Scientist: A histidine sits amid the mostly hydrophobic side chains of a strand in our target, a DUF2642 domain-containing protein from Brevibacillus. How does our 94-residue minibinder meet it?

Target sequence: MASISPNSHIPLPGTPLYQLLSQGIGSAIEVRTIGGEIKGKLTGVTTGVISLQTEDASILHIVFQTVISFSFVK

Starting binder: GVKIYEEKNLIIIDVEIKGRRIKKQKLIFAARDNESWKEELIKAAEAVEKVLGKKVKDLLKKEIKKYKNLKDFKDFIIKEGAELIEEAIKKELQ

Structure prediction before any mutation:
């Protein structure tokens, strides 16, 4: 699956970006941020924030403005 | 508790919320160091309400507005922010 580059768009309810992310809840996701790549299972999407469950069972909330691109894996 | 640190230009707010057995939560909170850094951080703080509550959002917006550059804000929040945010979370839970 190709990487998605939101280009400053944020996942607002009712937008295609929000719908795409919402449909991916439960899927493994790779998120490239301004500080590097983060991997986990997508567990939630809210206005401007995505949430991942990481390997240490922590919930990681990523403010979407830090996101350069993301892709669902597997 | 609350721990705040920087990793590769990201501010990480590491929160473990007591109560029912809930998972540790980490919030990645950053902006690019450009002319719009303050506006970007204020928009990011608006999103924090859904994760850490209104009082944390209000605290972050207030503190962001005090600083002229991103570096000074980062230095402040890493050094002093943990106690402030923990206090705000506790007030939210009352």

Colleague: The structures and binding effects here are model predictions, not experimental findings. That histidine is target His61. The binder's third strand pairs with the backbone of target Ile59, His61 and Val63. Its first helix covers target Gly48 and Val49, while its second strand and the preceding loop meet the target's Ile34–Gly35 loop.

Scientist: Does swapping binder arginine 32 to phenylalanine and alanine 47 to isoleucine hurt or help? Arg32 grazes target Ile34, and Ala47 rests against target Gly48.

Colleague: It's predicted to hurt. No reliable pose emerges, so crowding near Gly48 is only a guess. The starting design remains the parent, meaning the best so far, on which each variant is built.

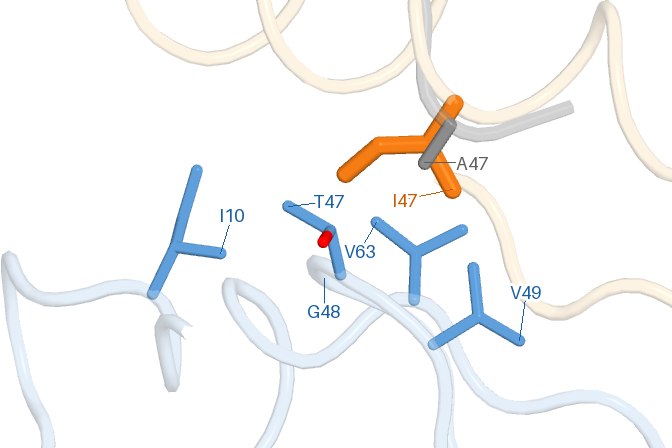
Binder alanine 47 to isoleucine, with the old side chain gray, the new one orange, and target residues including Gly48 and Val49 blue. In every panel, a dashed line is a polar contact in that particular model; the text goes by what most predictions agree on, which may be fewer bonds.

Scientist: Would glutamine 25 to aspartate with arginine 32 to glutamate hurt binding? Binder Gln25 touches and hydrogen-bonds to target His61, while Arg32 brushes target Ile34.

Colleague: No, it's predicted to help, and both swaps carry forward. Asp25 keeps the His61 contacts, Glu32 settles against Ile34, and binder Ala30 gains a backbone hydrogen bond to target Thr66. A carboxylate may suit the histidine, though either swap could be responsible.

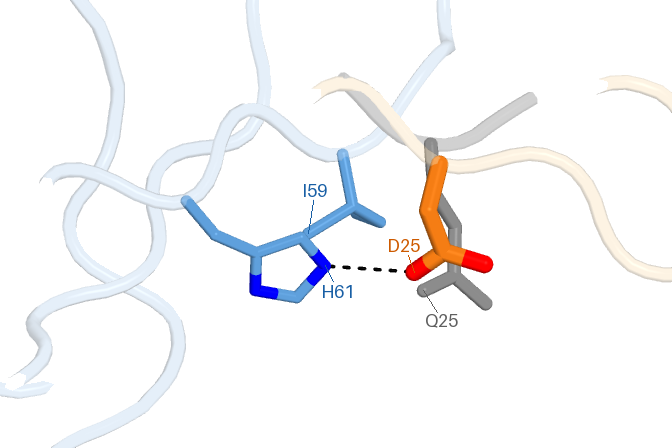
Binder glutamine 25 to aspartate, with target Ile59 and His61.

Scientist: Can leucine 10 to valine with alanine 30 to proline out-bind the parent? Leu10 touches target Ile34 and Gly35; Ala30 touches target Ile34 and Thr66, besides making that bond.

Colleague: Yes, in the predictions it can, and it becomes the parent. Val10 adds Thr66, while Pro30 lies against target Val63 and Thr66 without the bond. Valine favors strands and proline restricts the backbone, so either may steady this region.

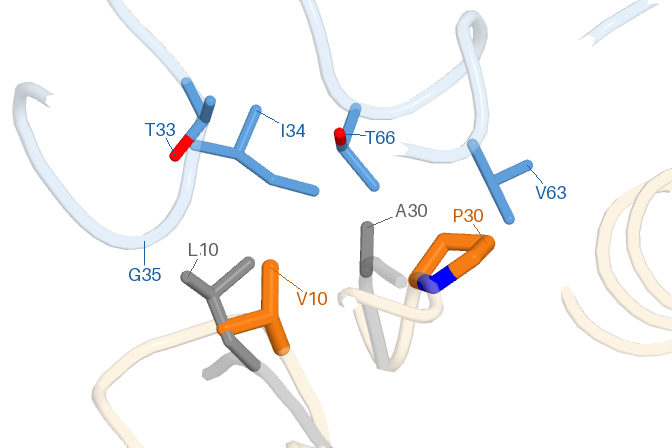
Binder leucine 10 to valine and alanine 30 to proline, with target Ile34, Gly35, Val63 and Thr66.

Scientist: With asparagine 9 to threonine and leucine 27 to arginine, does the binder hold on as well? Asn9 touches target Ile34, and Leu27 touches target His61 and Val63.

Colleague: No, its computed hold is far weaker. The pose is uncertain, but arginine may put a charge where nonpolar packing is preferred.

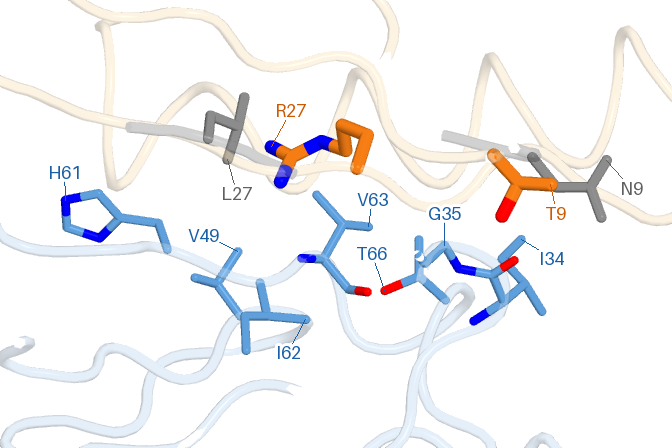
Binder asparagine 9 to threonine and leucine 27 to arginine, overlaid on the parent's pose, with target Ile34, His61 and Val63.

Scientist: Is glutamate 7 to tyrosine with valine 51 to methionine a downgrade? Glu7 skims target Gly35, and Val51 sits against target Val49 and His61.

Colleague: Yes, a large predicted downgrade, with no dependable pose. Methionine might be too long to fit between helix and target, but tyrosine could matter as much.

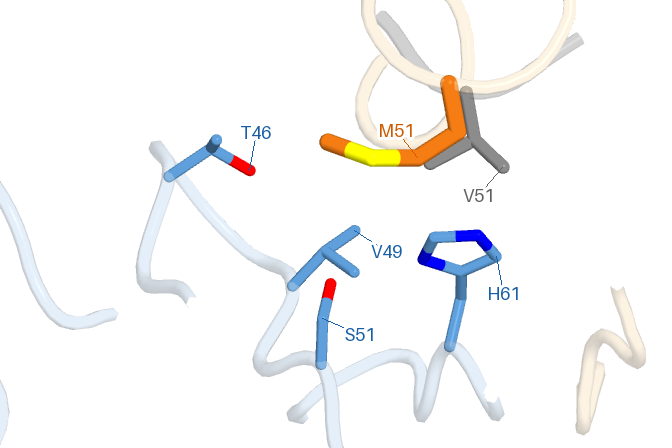
Binder valine 51 to methionine, with target Val49 and His61.

Scientist: Would lysine 43 to glycine with alanine 47 to isoleucine compromise the hold? These helix residues respectively graze target Gln65 and rest on target Gly48.

Colleague: Yes, it's expected to, severely. Ile47 reaches target Val49 too, Gly43 makes no lasting contact, and binder Lys24 loses its backbone bond to target Ile59. Isoleucine's bulk may shift the binder, or glycine may loosen the helix.

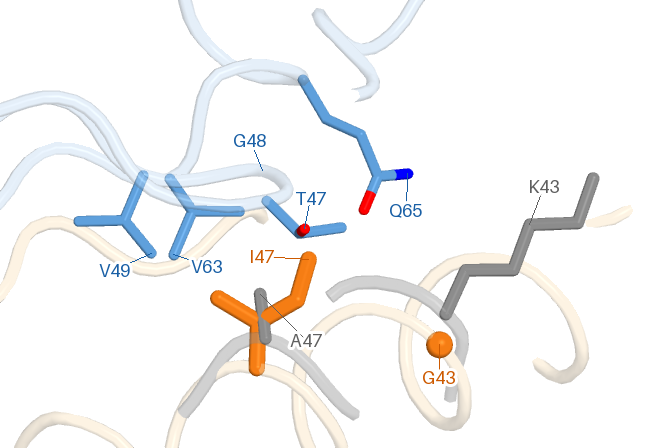
Binder alanine 47 to isoleucine and lysine 43 to glycine, with target Gly48, Val49 and Gln65.

Scientist: Does asparagine 9 to serine with isoleucine 28 to tryptophan help or hurt? Asn9 touches target Ile34. Ile28 nestles among target Ile38, Leu60, Ile62 and Thr66, its backbone bonded to His61 and Val63.

Colleague: It hurts predicted binding. Ser9 keeps Ile34. Trp28 keeps the backbone bonds but trades Ile62 and Thr66 for target Thr33 and Gly35, suggesting that the large ring fits this hydrophobic patch poorly.

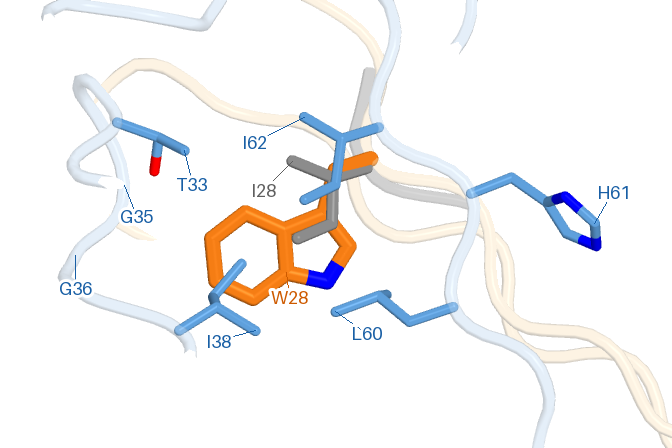
Binder isoleucine 28 to tryptophan, with target Thr33, Gly35, Ile38, Leu60 and Ile62.

Scientist: Would glutamate 7 to glutamine alone hurt how the binder sticks? Glu7 only just reaches target Gly35.

Colleague: No, it's actually predicted to help, and Gln7 joins the parent. It hydrogen-bonds to the Gly35 backbone. An amide can donate a hydrogen bond where a carboxylate cannot, which plausibly explains the gain.

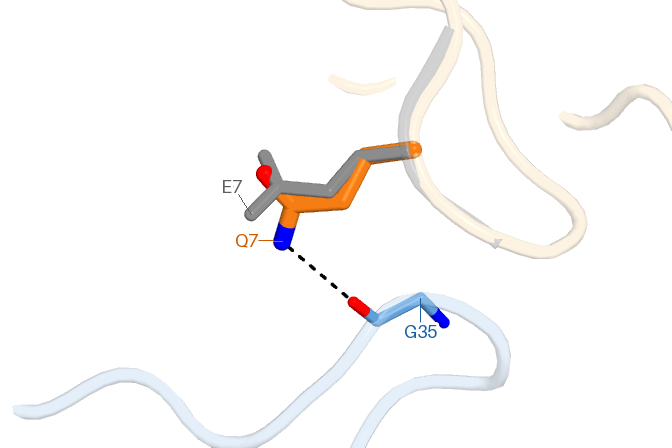
Binder glutamate 7 to glutamine, with target Gly35.

Scientist: Can glutamine 7 to aspartate with valine 10 to asparagine beat the parent? Gln7 makes that bond, and Val10 touches target Ile34, Gly35 and Thr66.

Colleague: No, its modelled binding falls far short. Asp7 has no stable contact, and Asn10 exchanges valine's packing for a hydrogen bond to target Thr33. That bond probably cannot repay both losses.

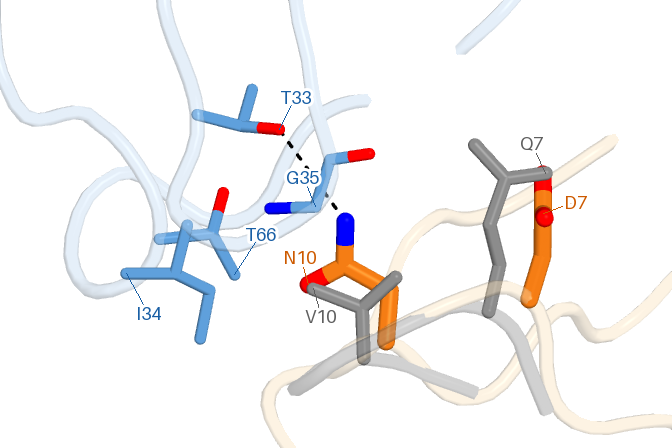
Binder valine 10 to asparagine and glutamine 7 to aspartate, with target Thr33, Ile34, Gly35 and Thr66.

Scientist: Does leucine 27 to histidine with glutamate 40 to aspartate hold on as well as before? Leu27 touches target His61, and Glu40 has a backbone hydrogen bond with target Gln65.

Colleague: No, it's predicted to hold less well. Both contacts survive, so they don't explain it. Elsewhere, binder Lys24 loses target Ser58 and Ile59, and binder Ile28 loses target Ile38, perhaps reflecting a shifted strand.

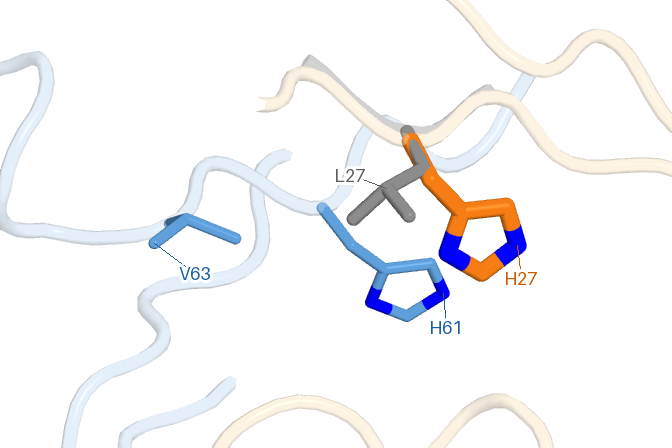
Binder leucine 27 to histidine, with target His61 and Val63.

Scientist: Should lysine 8 to glutamine with phenylalanine 29 to valine count as a downgrade? Lys8 lies against target Gly35, while Phe29 brushes target Val63 and Thr66.

Colleague: Yes, a steep one in the predictions. Without a trustworthy pose the cause is unclear, though Phe29 might support the binder's own fold.

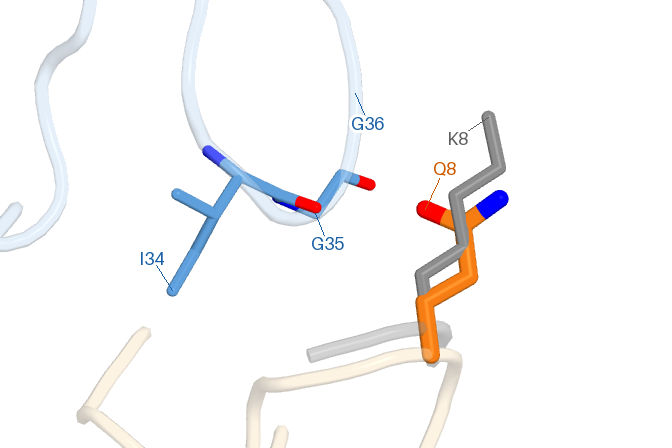
Binder lysine 8 to glutamine, with target Ile34, Gly35 and Gly36.

Scientist: Would aspartate 25 to threonine with leucine 27 to tyrosine compromise the grip? Both old residues touch target His61, and Asp25 hydrogen-bonds to it.

Colleague: Yes, the modelled grip weakens greatly. Thr25 touches target Ile59 instead, while Tyr27 stays on His61. Losing the histidine bond is a plausible cause, as is tyrosine's bulk.

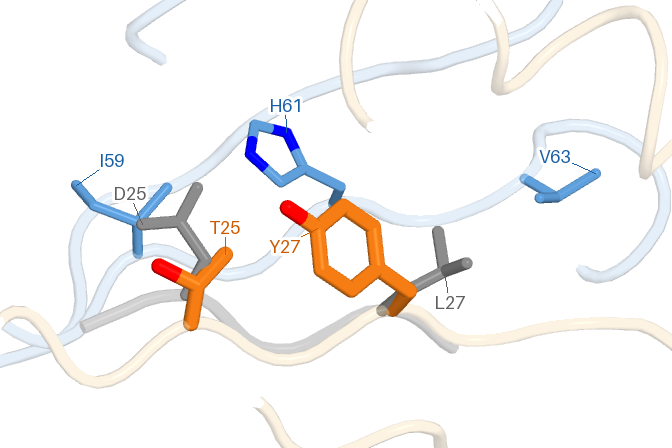
Binder aspartate 25 to threonine and leucine 27 to tyrosine, with target Ile59, His61 and Val63.

Scientist: Does aspartate 25 to serine with alanine 47 to serine hurt or help? Asp25 bonds to target His61, and Ala47 touches target Gly48.

Colleague: It's expected to hurt. Ser47 keeps Gly48, but Ser25 leaves His61 for target Ile59, again suggesting that the histidine bond matters.

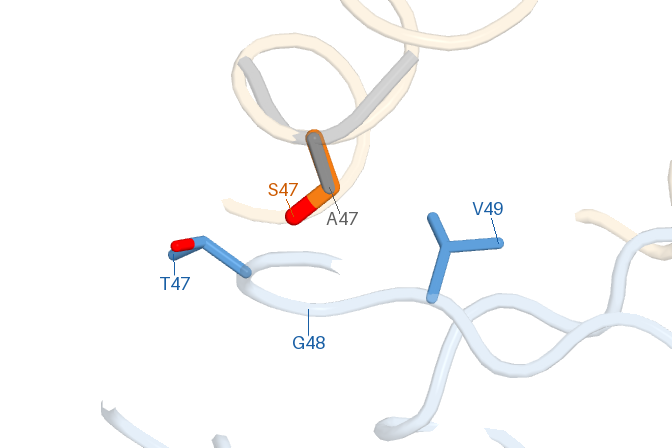
Binder alanine 47 to serine, with target Thr47, Gly48 and Val49.

Scientist: Would lysine 8 to leucine with lysine 24 to threonine hurt binding? Lys8 touches target Gly35; Lys24 touches target Ser58 and pairs with target Ile59's backbone.

Colleague: Yes, it's predicted to hurt badly. The binder can't be placed with confidence, so no contacts explain the drop.

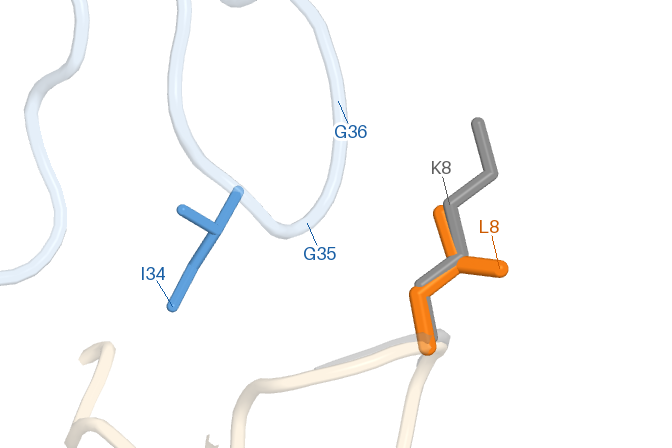
Binder lysine 8 to leucine, with target Ile34, Gly35 and Gly36.

Scientist: Can glutamine 7 to glutamate with aspartate 25 to leucine out-bind the parent? The old residues hydrogen-bond to target Gly35 and His61, respectively.

Colleague: No, its computed binding is far poorer, and its pose is unresolved. Glutamate undoes an earlier gain and leucine's side chain cannot hydrogen-bond, so both may contribute.

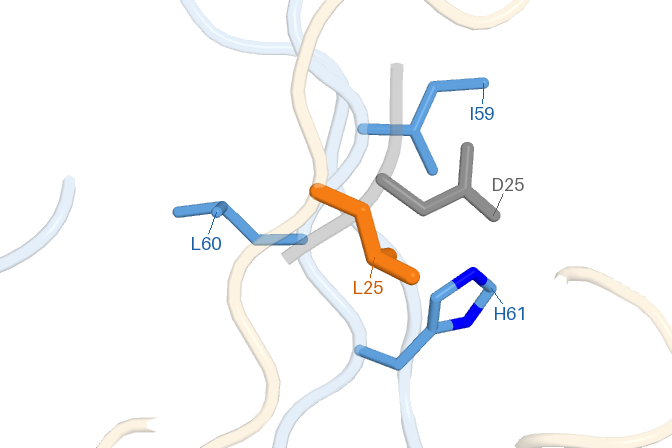
Binder aspartate 25 to leucine, with target Ile59, Leu60 and His61.

Scientist: With lysine 23 to proline and alanine 47 to serine, does the binder still hold as well? Lys23, in a loop, has no steady partner, and Ala47 touches target Gly48.

Colleague: Yes, and it's predicted to hold even better, so both swaps stay. Pro23 has no steady partner either, and Ser47 keeps Gly48. Binder Ile22 and Asp25 now touch target Ile59, although binder Lys24 loses its backbone bond there. Proline may reshape the loop, but neither swap is tested alone.

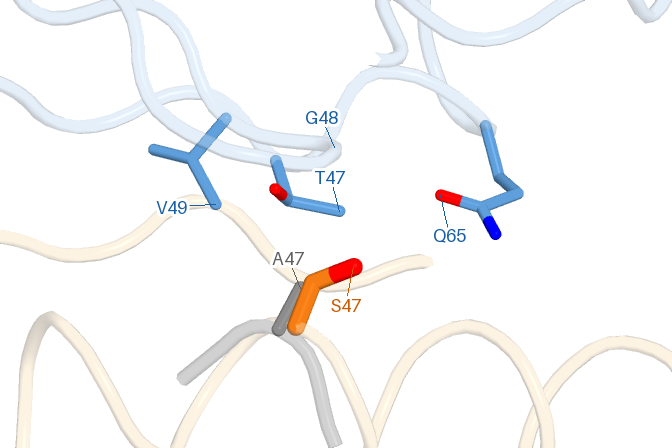
Binder alanine 47 to serine, with target Gly48, Val49 and Gln65.

Scientist: Which design is best overall?

Colleague: That variant, with a confidently modelled interface and far better predicted binding than the start. It carries Gln7, Val10, Pro23, Asp25, Pro30, Glu32 and Ser47.

Final binder: GVKIYEQKNVIIIDVEIKGRRIPKDKLIFPAEDNESWKEELIKAAESVEKVLGKKVKDLLKKEIKKYKNLKDFKDFIIKEGAELIEEAIKKELQ

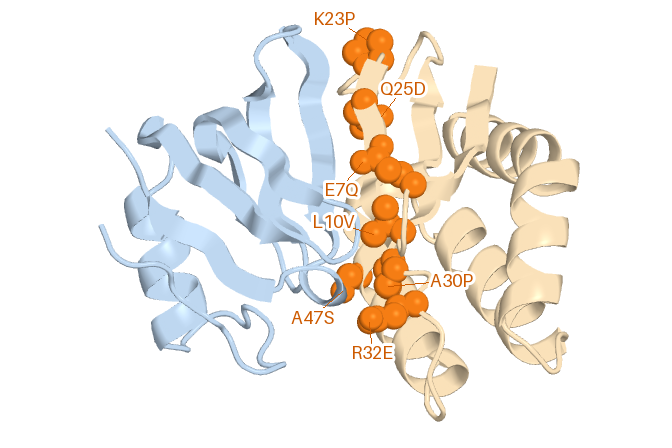
The whole final complex, with the target pale blue, the binder pale orange, and side chains that differ from the start as orange spheres.

Scientist: So what does this target want from a binder?

Colleague: The predictions favor a paired strand, with binder Lys26 and Ile28 bonding to the backbone of target Ile59, His61 and Val63. Along that strand, they favor aspartate at 25 to hydrogen-bond with His61, and aliphatic side chains at 27 and 28 for packing. Facing the target's Ile34–Gly35 loop, they favor an amide at binder position 7 and compact valine at 10. Binder Pro30 suits target Val63 and Thr66, and the helix fares best with a small residue at 47 and valine at 51.

They disfavor acids at binder position 7, asparagine at 10, losing the histidine bond at 25, charged or aromatic residues at 27, and extra bulk at 28 or 47. Only glutamine at 7 is tested on its own, so the other preferences are inferences from paired swaps.